# Antibody mutations at a glutaredoxin interface

## The starting design

The target was a eukaryotic glutaredoxin, and the binder was an antibody Fv, numbered sequentially along each chain. All structures were computed, and statements about binding rest on how those modelled interfaces were rated, not on measurements.

Target sequence: MALLKAKEIVDSNAVVVFSKSYCPFCSKVKKLLAELGASFRAVELDVEGDGSEIQAALAEWTGQRTVPNVFIGGKHIGGCDATTGIHKEGKLVPLLTEAGAVA

Starting design: VH: EVQLVESGGALVQPGRSLRLSCAASGFTFSDNFMHWVRQAPGKGLEWVSGISDDGGNKGYADSVKGRFTISRDNAKNSLYLQVNSLRAEDTALYYCVKVNADYDPDSGEYFNFDYWGQGTLVTVSS VL: DIVMTQFPLSLPVTPGEPASISCRSSQSLLQDNGTSVLDWYLQKPGQSPQLLIYLASNRASGVPDRFSGSGSGTDFTLKISRVEAEDVGVYYCMQYDLKITFGQGTRLEIK

Co-folded model of the target and the binder:
């Protein structure tokens, strides 16, 4: 069941980026997280056999169908603009630290 | 002026391999996602593969996954497609395609295929 | 996979007359921000495809205003208000919500 799978992935990883391998804005978020030294799990929905079901489940669960779809410490952050926005506010690194994604 | 020039297409027997190349100019190649799209003779367009600007992310259509490998060399402004275990259904004109990606506060993030090369023909015949 | 179905597959048109091409997706392409991730491409005879319309309704740079796109979700339409000889070719819709798939193409011809 795709919803249970999505929730399990989110619960078992400090940071999750639901992504598509062809998506430039997904790449931007991953690069930002990597620059900050964060550990994260990327789930490439275009590669996953059940990617369509996972995307639909994320939309129903979070209200967000688009990728990147970012979770930190189990909390739904949003997309690229949301993630970069909280970084500009100085709030991203503290969230990553609380989640145990950065040392 | 954006230019995309494909090469490496040939007539080959089933089971053989080719390496397709695309030479890019007129834009900052290393800032752009690139794709391959193919078109069988007399048929429609079929997406084949895409690669991120730094080469860290790659995607493939189910019909080619495991057989084709996309790569890029940003120092040479070049995109590649290694096509292995070729089948008759892989016969097509292979286009090198540039992504345009942008953000608009009203529309959000979007992308499209703004420039296409002339294509390189792969023919797989026994 | 999301299947894109175009109608008609062949469209003979008298110059100066309007043309209308339909595209239907097997599932909604509507995003949470109200846009649909559906583009239109034109492939003129002997040429590579070129972008006409992005996000269902936005004309790409240099595309004449006789071309317009409309629709949302699963049903989309490309209209040409007055067909000119240079408009001959095959029109493809494309979705990029999950993976990337094209419609079969609609061949527009001058009769």
């Amino acid at each position: 069941m795709a919803l249970l799978k999505a929730k399990e992935i989110v619960d078992s990883n400090a940071v999750v980026v639901f992504s598509k391998s062809y998506c430039p804005f997904c790449s931007k978020v991953k690069k930002l997280l990597a620059e900050l030294g964060a550990s994260f799990r990327a789930v490439e929905l275009d590669v996953e056999g059940d990617g369509s079901e996972i995307q639909a489940a994320l939309a129903e669960w979070t209200g967000q169908r688009t990728v990147p779809n970012v979770f930190i410490g189990g909390k739904h952050i949003g997309g690229c603009d949301a993630t970069t926005g909280i970084h500009k506010e100085g709030k991203l690194v503290p969230l990553l630290t609380e989640a145990g994604a950065v040392a | 002026e954006v230019q995309l020039v494909e090469s490496g297409g040939a007539l080959v027997q089933p089971g053989r391999s080719l390496r397709l190349s695309c030479a890019a100019s007129g834009f900052t190649f290393s800032d752009n996602f690139m794709h391959w799209v193919r078109q069988a003779p007399g048929k429609g367009l079929e997406w084949v593969s895409g690669i991120s600007d730094d080469g860290g992310n790659k995607g493939y259509a189910d019909s080619v996954k495991g057989r084709f490998t996309i790569s890029r060399d940003n120092a040479k402004n070049s995109l590649y497609l290694q096509v292995n275990s070729l089948r008759a259904e892989d016969t097509a004109l292979y286009y090198c395609v540039k992504v345009n990606a942008d953000y608009d506060p009203d529309s959000g993030e979007y992308f499209n295929f703004d420039y296409w090369g002339q294509g390189t023909l792969v023919t797989v015949s026994s | 996979d999301i299947v894109m179905t175009q109608f008609p597959l062949s469209l003979p048109v008298t110059p100066g007359e309007p043309a209308s091409i339909s595209c239907r997706s097997s599932q909604s392409l509507l995003q949470d921000n109200g846009t649909s991730v559906l583009d239109w491409y034109l492939q003129k005879p002997g040429q590579s495809p070129q972008l006409l319309i992005y996000l269902a309704s936005n004309r790409a740079s240099g595309v004449p205003d006789r071309f317009s796109g409309s629709g949302s979700g699963t049903d989309f339409t490309l209209k040409i208000s007055r067909v000119e000889a240079e408009d001959v070719g095959v029109y493809y819709c494309m979705q990029y919500d999950l993976k990337i798939t094209f419609g079969q193409g609609t061949r527009l011809e001058i009769k």

Heavy-chain F33, A101, E109 and F111 lay against the largely hydrophobic target segment from Y22 to S27. CDR-H2 reached target S21, K30 and K31. Light-chain Q31 and D32 met the target loop from Q64 to T66, while CDR-L3 touched target K20, Y22, D46, S52, Q55 and R65. Each variant was compared with its parent, the best design at that point.

## The light-chain loops and CDR-H3

Light-chain D32S with D97E was predicted to diminish binding sharply. In the parent, D32 hydrogen-bonded to the backbone of target R65 and T66, and D97 formed salt bridges with target K20 and R65. The variant could not be placed reliably on the target, so neither mutation could be singled out.

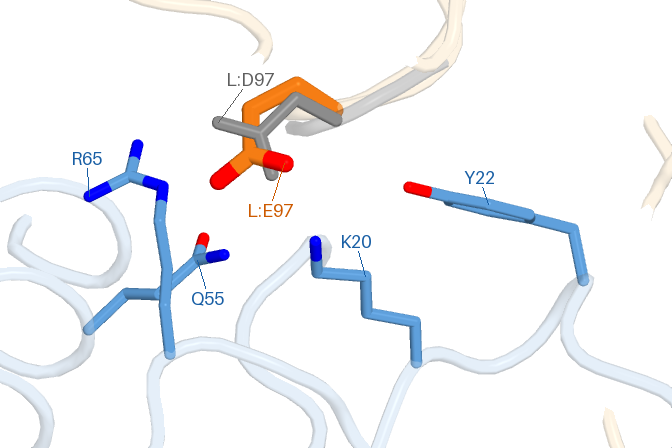
Light-chain D97E, overlaid on the parent's pose near target K20, Y22, Q55 and R65, with the old side chain gray, the new one orange and target residues blue. In every panel, a dashed line is a polar contact in that particular model; the text goes by what most predictions agree on, which may be fewer bonds.

With light-chain D32E and L98M, predicted affinity rose greatly. E32 kept the backbone hydrogen bonds and added contact and a hydrogen bond with target T66. L98 had touched only target S52, whereas M98 also reached K20, L45 and D46. Heavy-chain Y103 gained a hydrogen bond to target D81, and light-chain Y96 lost its backbone bond to target Y22. Greater reach may have helped at either mutated position. This variant became the parent.

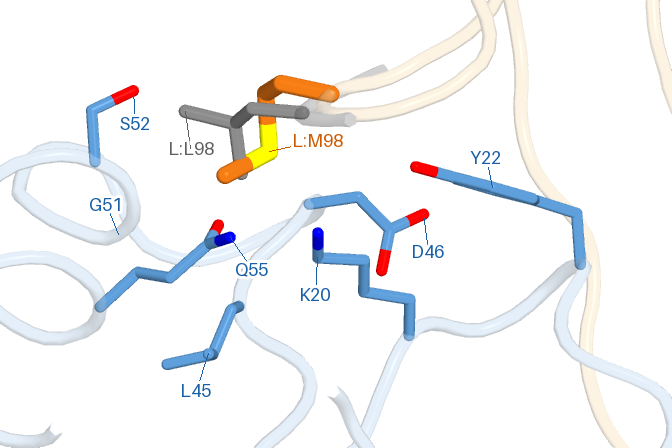
Light-chain L98M among target K20, Y22, L45, D46, S52 and Q55.

Heavy-chain E109Y left predicted binding about the same. Like the glutamate, the tyrosine touched target F25 and bonded to the D81 backbone, and it also lay against C80 and D81. Heavy-chain Y103 and F111 lost packing against target D81 and Y22, respectively, perhaps offsetting the gain. The parent was kept.

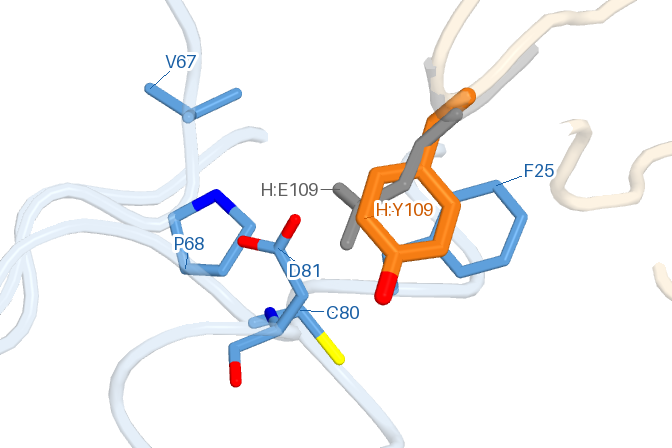
Heavy-chain E109Y near target F25, C80 and D81.

A variant carrying light-chain Q31H and D97V was far less likely to bind, by the model, and was dropped. No dependable pose emerged. Q31 had rested against target T66, and valine cannot reproduce the salt bridges or the target Q55 hydrogen bond of D97. That loss is a plausible cause, although Q31H may have contributed.

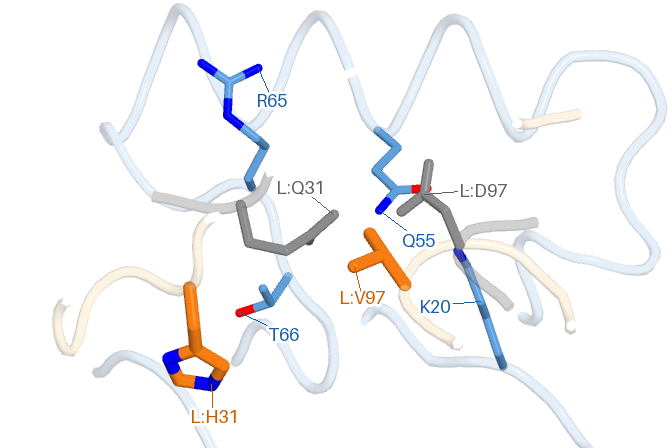
Light-chain D97V and Q31H with target K20, Q55, R65 and T66.

## The heavy-chain loops and CDR-L3

Heavy-chain N57S was predicted to boost binding and was carried forward. Asparagine and the smaller serine both sat against target S21, so the contacts did not explain the improvement.

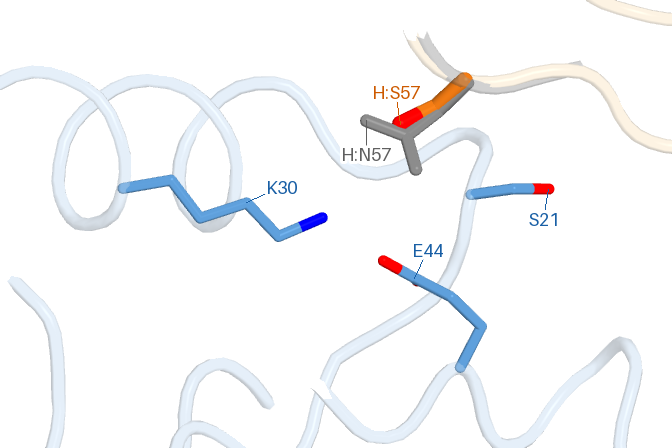
Heavy-chain N57S near target S21, K30 and E44.

Predicted affinity fell with light-chain K99M, which was not retained. Methionine preserved the backbone hydrogen bond to target Y22 and the contact with D46, but nearby light-chain D97 lost its salt bridge to target K20. The cost may therefore have been indirect.

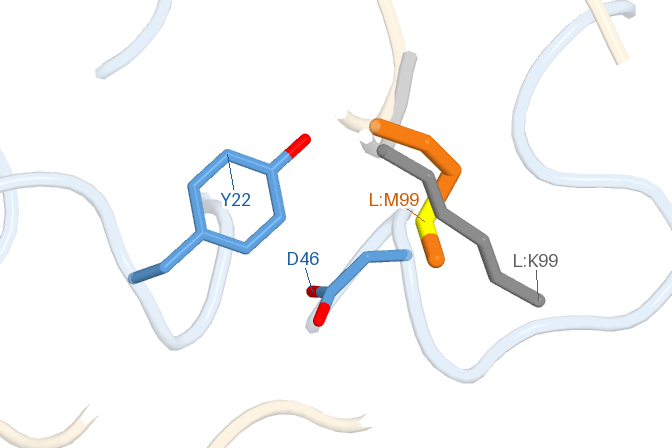
Light-chain K99M beside target Y22 and D46.

Heavy-chain G59S with Y103K was predicted to bind better and became the parent. Position 59 only grazed the target before and after. At position 103, a hydrogen bond to target D81 gave way to a salt bridge. Pairing lysine with this acidic residue is the likelier explanation, but the mutations were not tested separately.

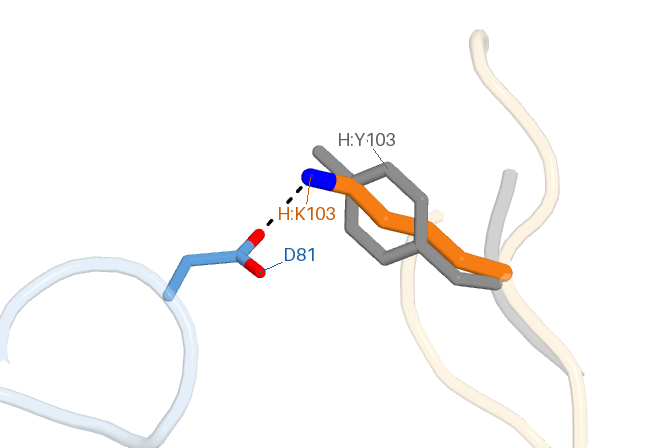
Heavy-chain Y103K with target D81.

## CDR-L1 and the other central loops

Combining heavy-chain A101P with light-chain E32G made predicted affinity fall steeply. P101 kept the alanine's contact with target P24 but lost F25. G32, lacking a side chain, made no lasting contact where E32 had held target Q64 to T66. Either loss could have mattered, and the parent stayed.

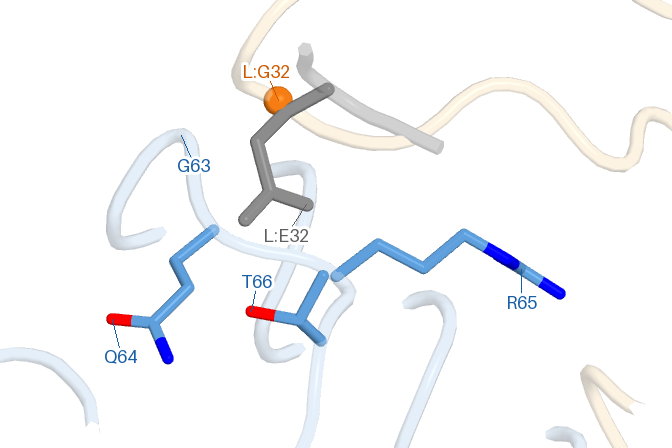
Light-chain E32G at the target loop from G63 to T66.

Heavy-chain E109Y with light-chain E32Y was predicted to bind much worse and was discarded. Y109 replaced a like-charge approach to target D81 with a hydrogen bond. Y32 lay against target G63, Q64 and T66 but made none of the glutamate's hydrogen bonds. Because E109Y alone had been neutral in an earlier parent, E32Y was the probable cause, suggesting that bulk cannot replace those bonds.

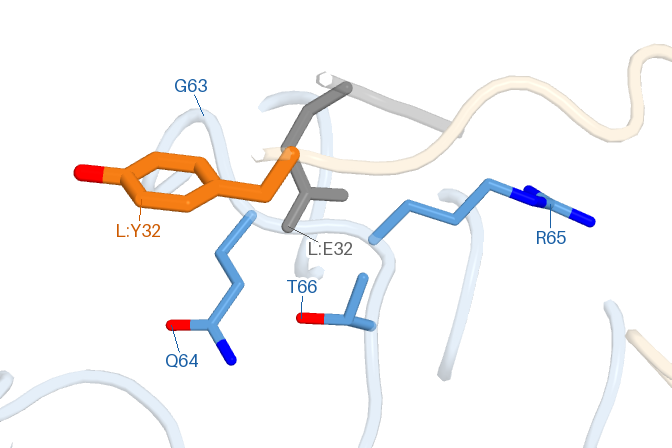
Light-chain E32Y against target G63, Q64, R65 and T66.

Light-chain E32S with D97E was less likely to bind, by the model, so the parent was kept. E97 reproduced the aspartate's interactions. S32 retained contact with target Q64 and the R65 backbone but lost T66 entirely. This points toward serine being too short, though a cost from D97E was not excluded.

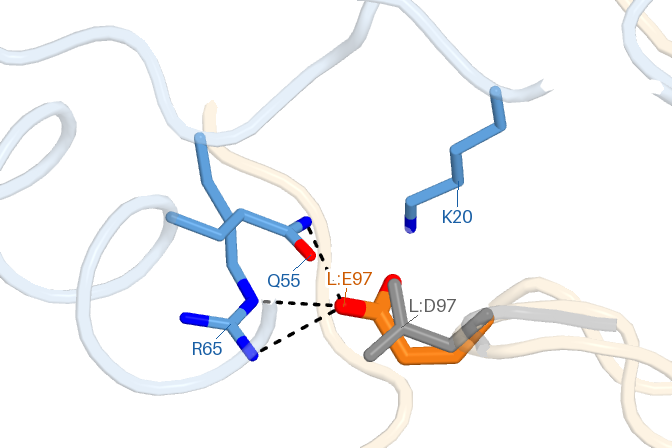
Light-chain D97E with target K20, Q55 and R65.

## The aromatic patch and its polar surroundings

Heavy-chain F33N with D54G was predicted to diminish binding and was not adopted. F33 had covered target Y22, C23, P24 and S27, whereas N33 touched only P24. G54 gave up a marginal contact with target K31. Gains elsewhere, including a hydrogen bond from heavy-chain S57 to target K30, apparently did not compensate, and losing the ring was probably the larger cost.

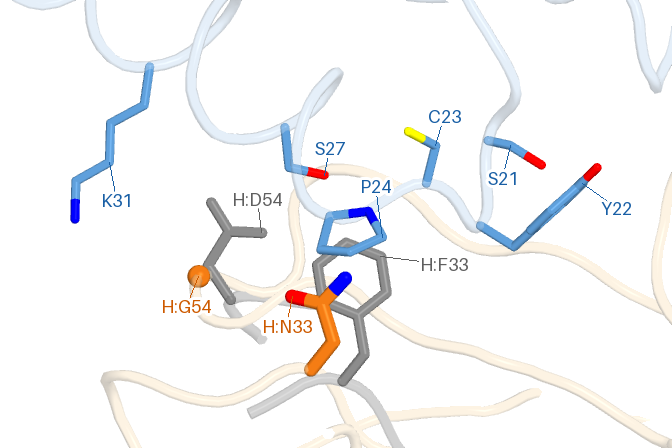
Heavy-chain F33N and D54G near target Y22, C23, P24, S27 and K31.

Predicted affinity was essentially unchanged by heavy-chain F111Y. The tyrosine kept target Y22 and P24 and added C23 and F25. Either ring seemed to suit this surface, and the parent's F111 remained.

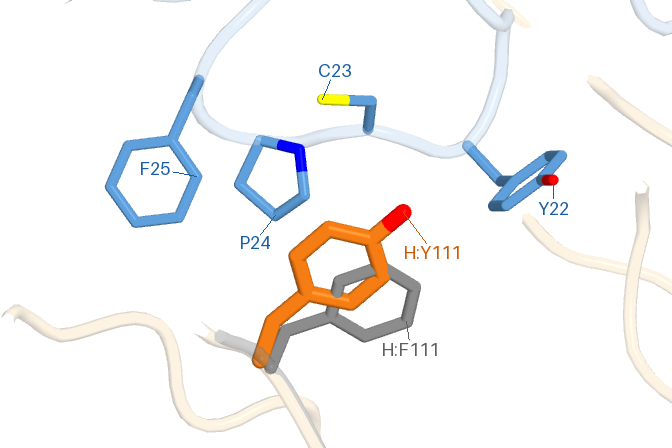
Heavy-chain F111Y against target Y22, C23, P24 and F25.

Light-chain D97N was predicted to bind worse and was set aside. Asparagine kept the hydrogen bonds to target K20, Y22 and Q55 but lost the salt bridges with K20 and R65. Since the two side chains are nearly the same shape, this single mutation suggested that the negative charge itself mattered.

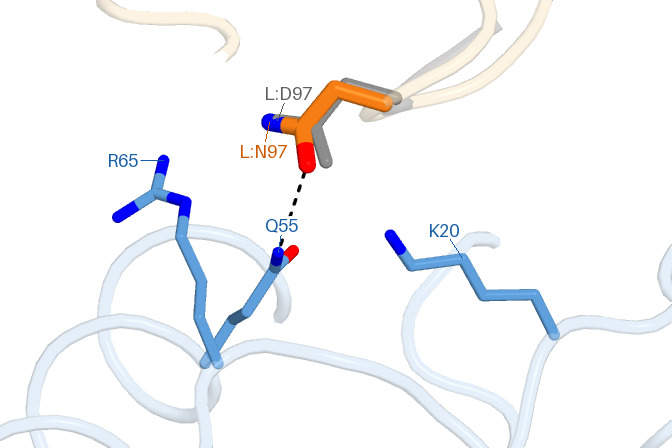
Light-chain D97N with target K20, Q55 and R65.

Heavy-chain D53W with K58L made no clear difference to predicted binding. W53 traded a salt bridge with target K31 for packing against P24, S27 and K28. L58 formed a backbone hydrogen bond to target S21, which K58 had only brushed. Gains and losses may have balanced, and the parent stood.

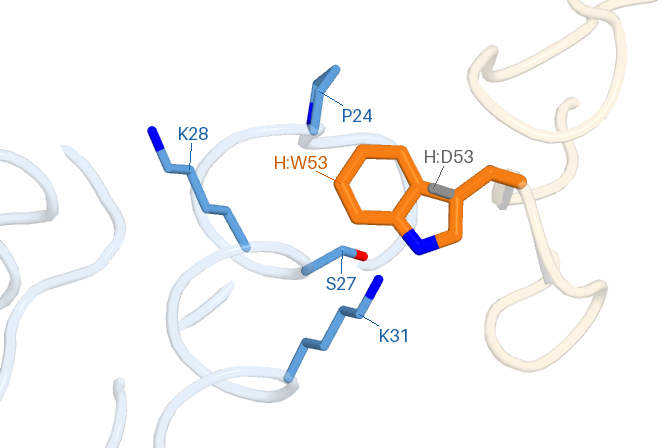
Heavy-chain D53W near target P24, S27, K28 and K31.

With light-chain Q31D and K99I, the variant was about as likely to bind, by the model, and was not carried forward. D31 still touched target T66, I99 kept the lysine's contacts with target Y22 and D46, and heavy-chain K103 gained contact with target F25. In this combination, a positive charge at position 99 appeared dispensable.

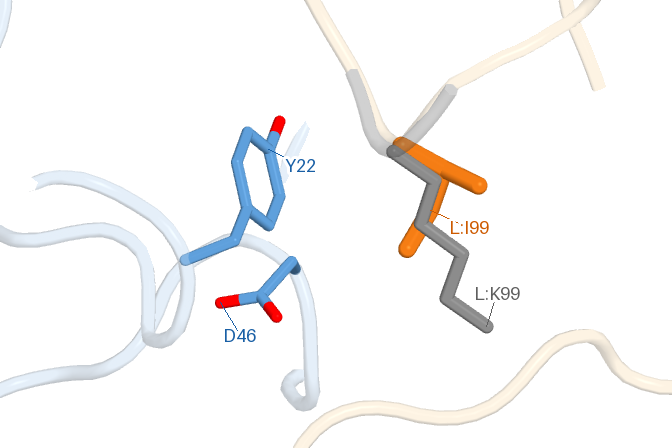
Light-chain K99I beside target Y22 and D46.

## The whole complex

The best design carried heavy-chain N57S, G59S and Y103K and light-chain D32E and L98M. It was predicted to bind far better than the start, and its interface was modelled with confidence.

Final design: VH: EVQLVESGGALVQPGRSLRLSCAASGFTFSDNFMHWVRQAPGKGLEWVSGISDDGGSKSYADSVKGRFTISRDNAKNSLYLQVNSLRAEDTALYYCVKVNADKDPDSGEYFNFDYWGQGTLVTVSS VL: DIVMTQFPLSLPVTPGEPASISCRSSQSLLQENGTSVLDWYLQKPGQSPQLLIYLASNRASGVPDRFSGSGSGTDFTLKISRVEAEDVGVYYCMQYDMKITFGQGTRLEIK

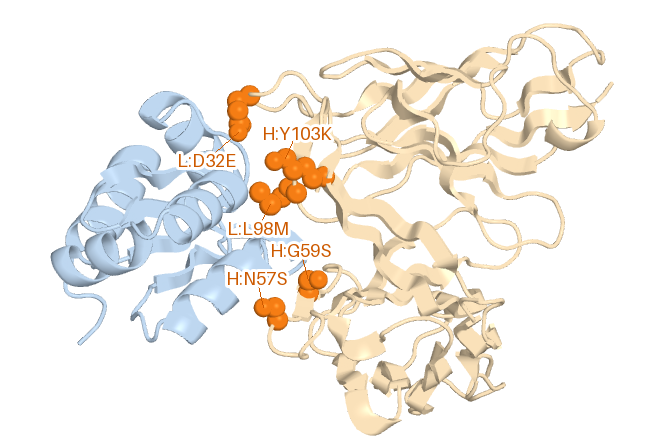
The final complex, with the target pale blue, the binder pale orange and side chains that differ from the start as orange spheres.

## What this target wants from a binder

The predictions favor an acidic side chain at light-chain 97, paired with target K20 and R65, and glutamate at light-chain 32, hydrogen-bonded to the target's R65–T66 stretch. They also favor aromatic rings at heavy-chain 33 and 111 over target Y22 to P24, and serine over asparagine at heavy-chain 57. Methionine at light-chain 98, reaching target L45 and D46, and lysine at heavy-chain 103, facing target D81, appear useful, although each arrived with another mutation.

The predictions argue against removing the charge at light-chain 97 and against methionine at light-chain 99. On evidence from paired mutations, they also discourage glycine, serine or tyrosine at light-chain 32, asparagine at heavy-chain 33 and possibly proline at heavy-chain 101. Extra aromatic contact at heavy-chain 53, 109 or 111 brought no predicted gain, so preserving the charge pairs and hydrogen bonds appears more valuable than adding bulk.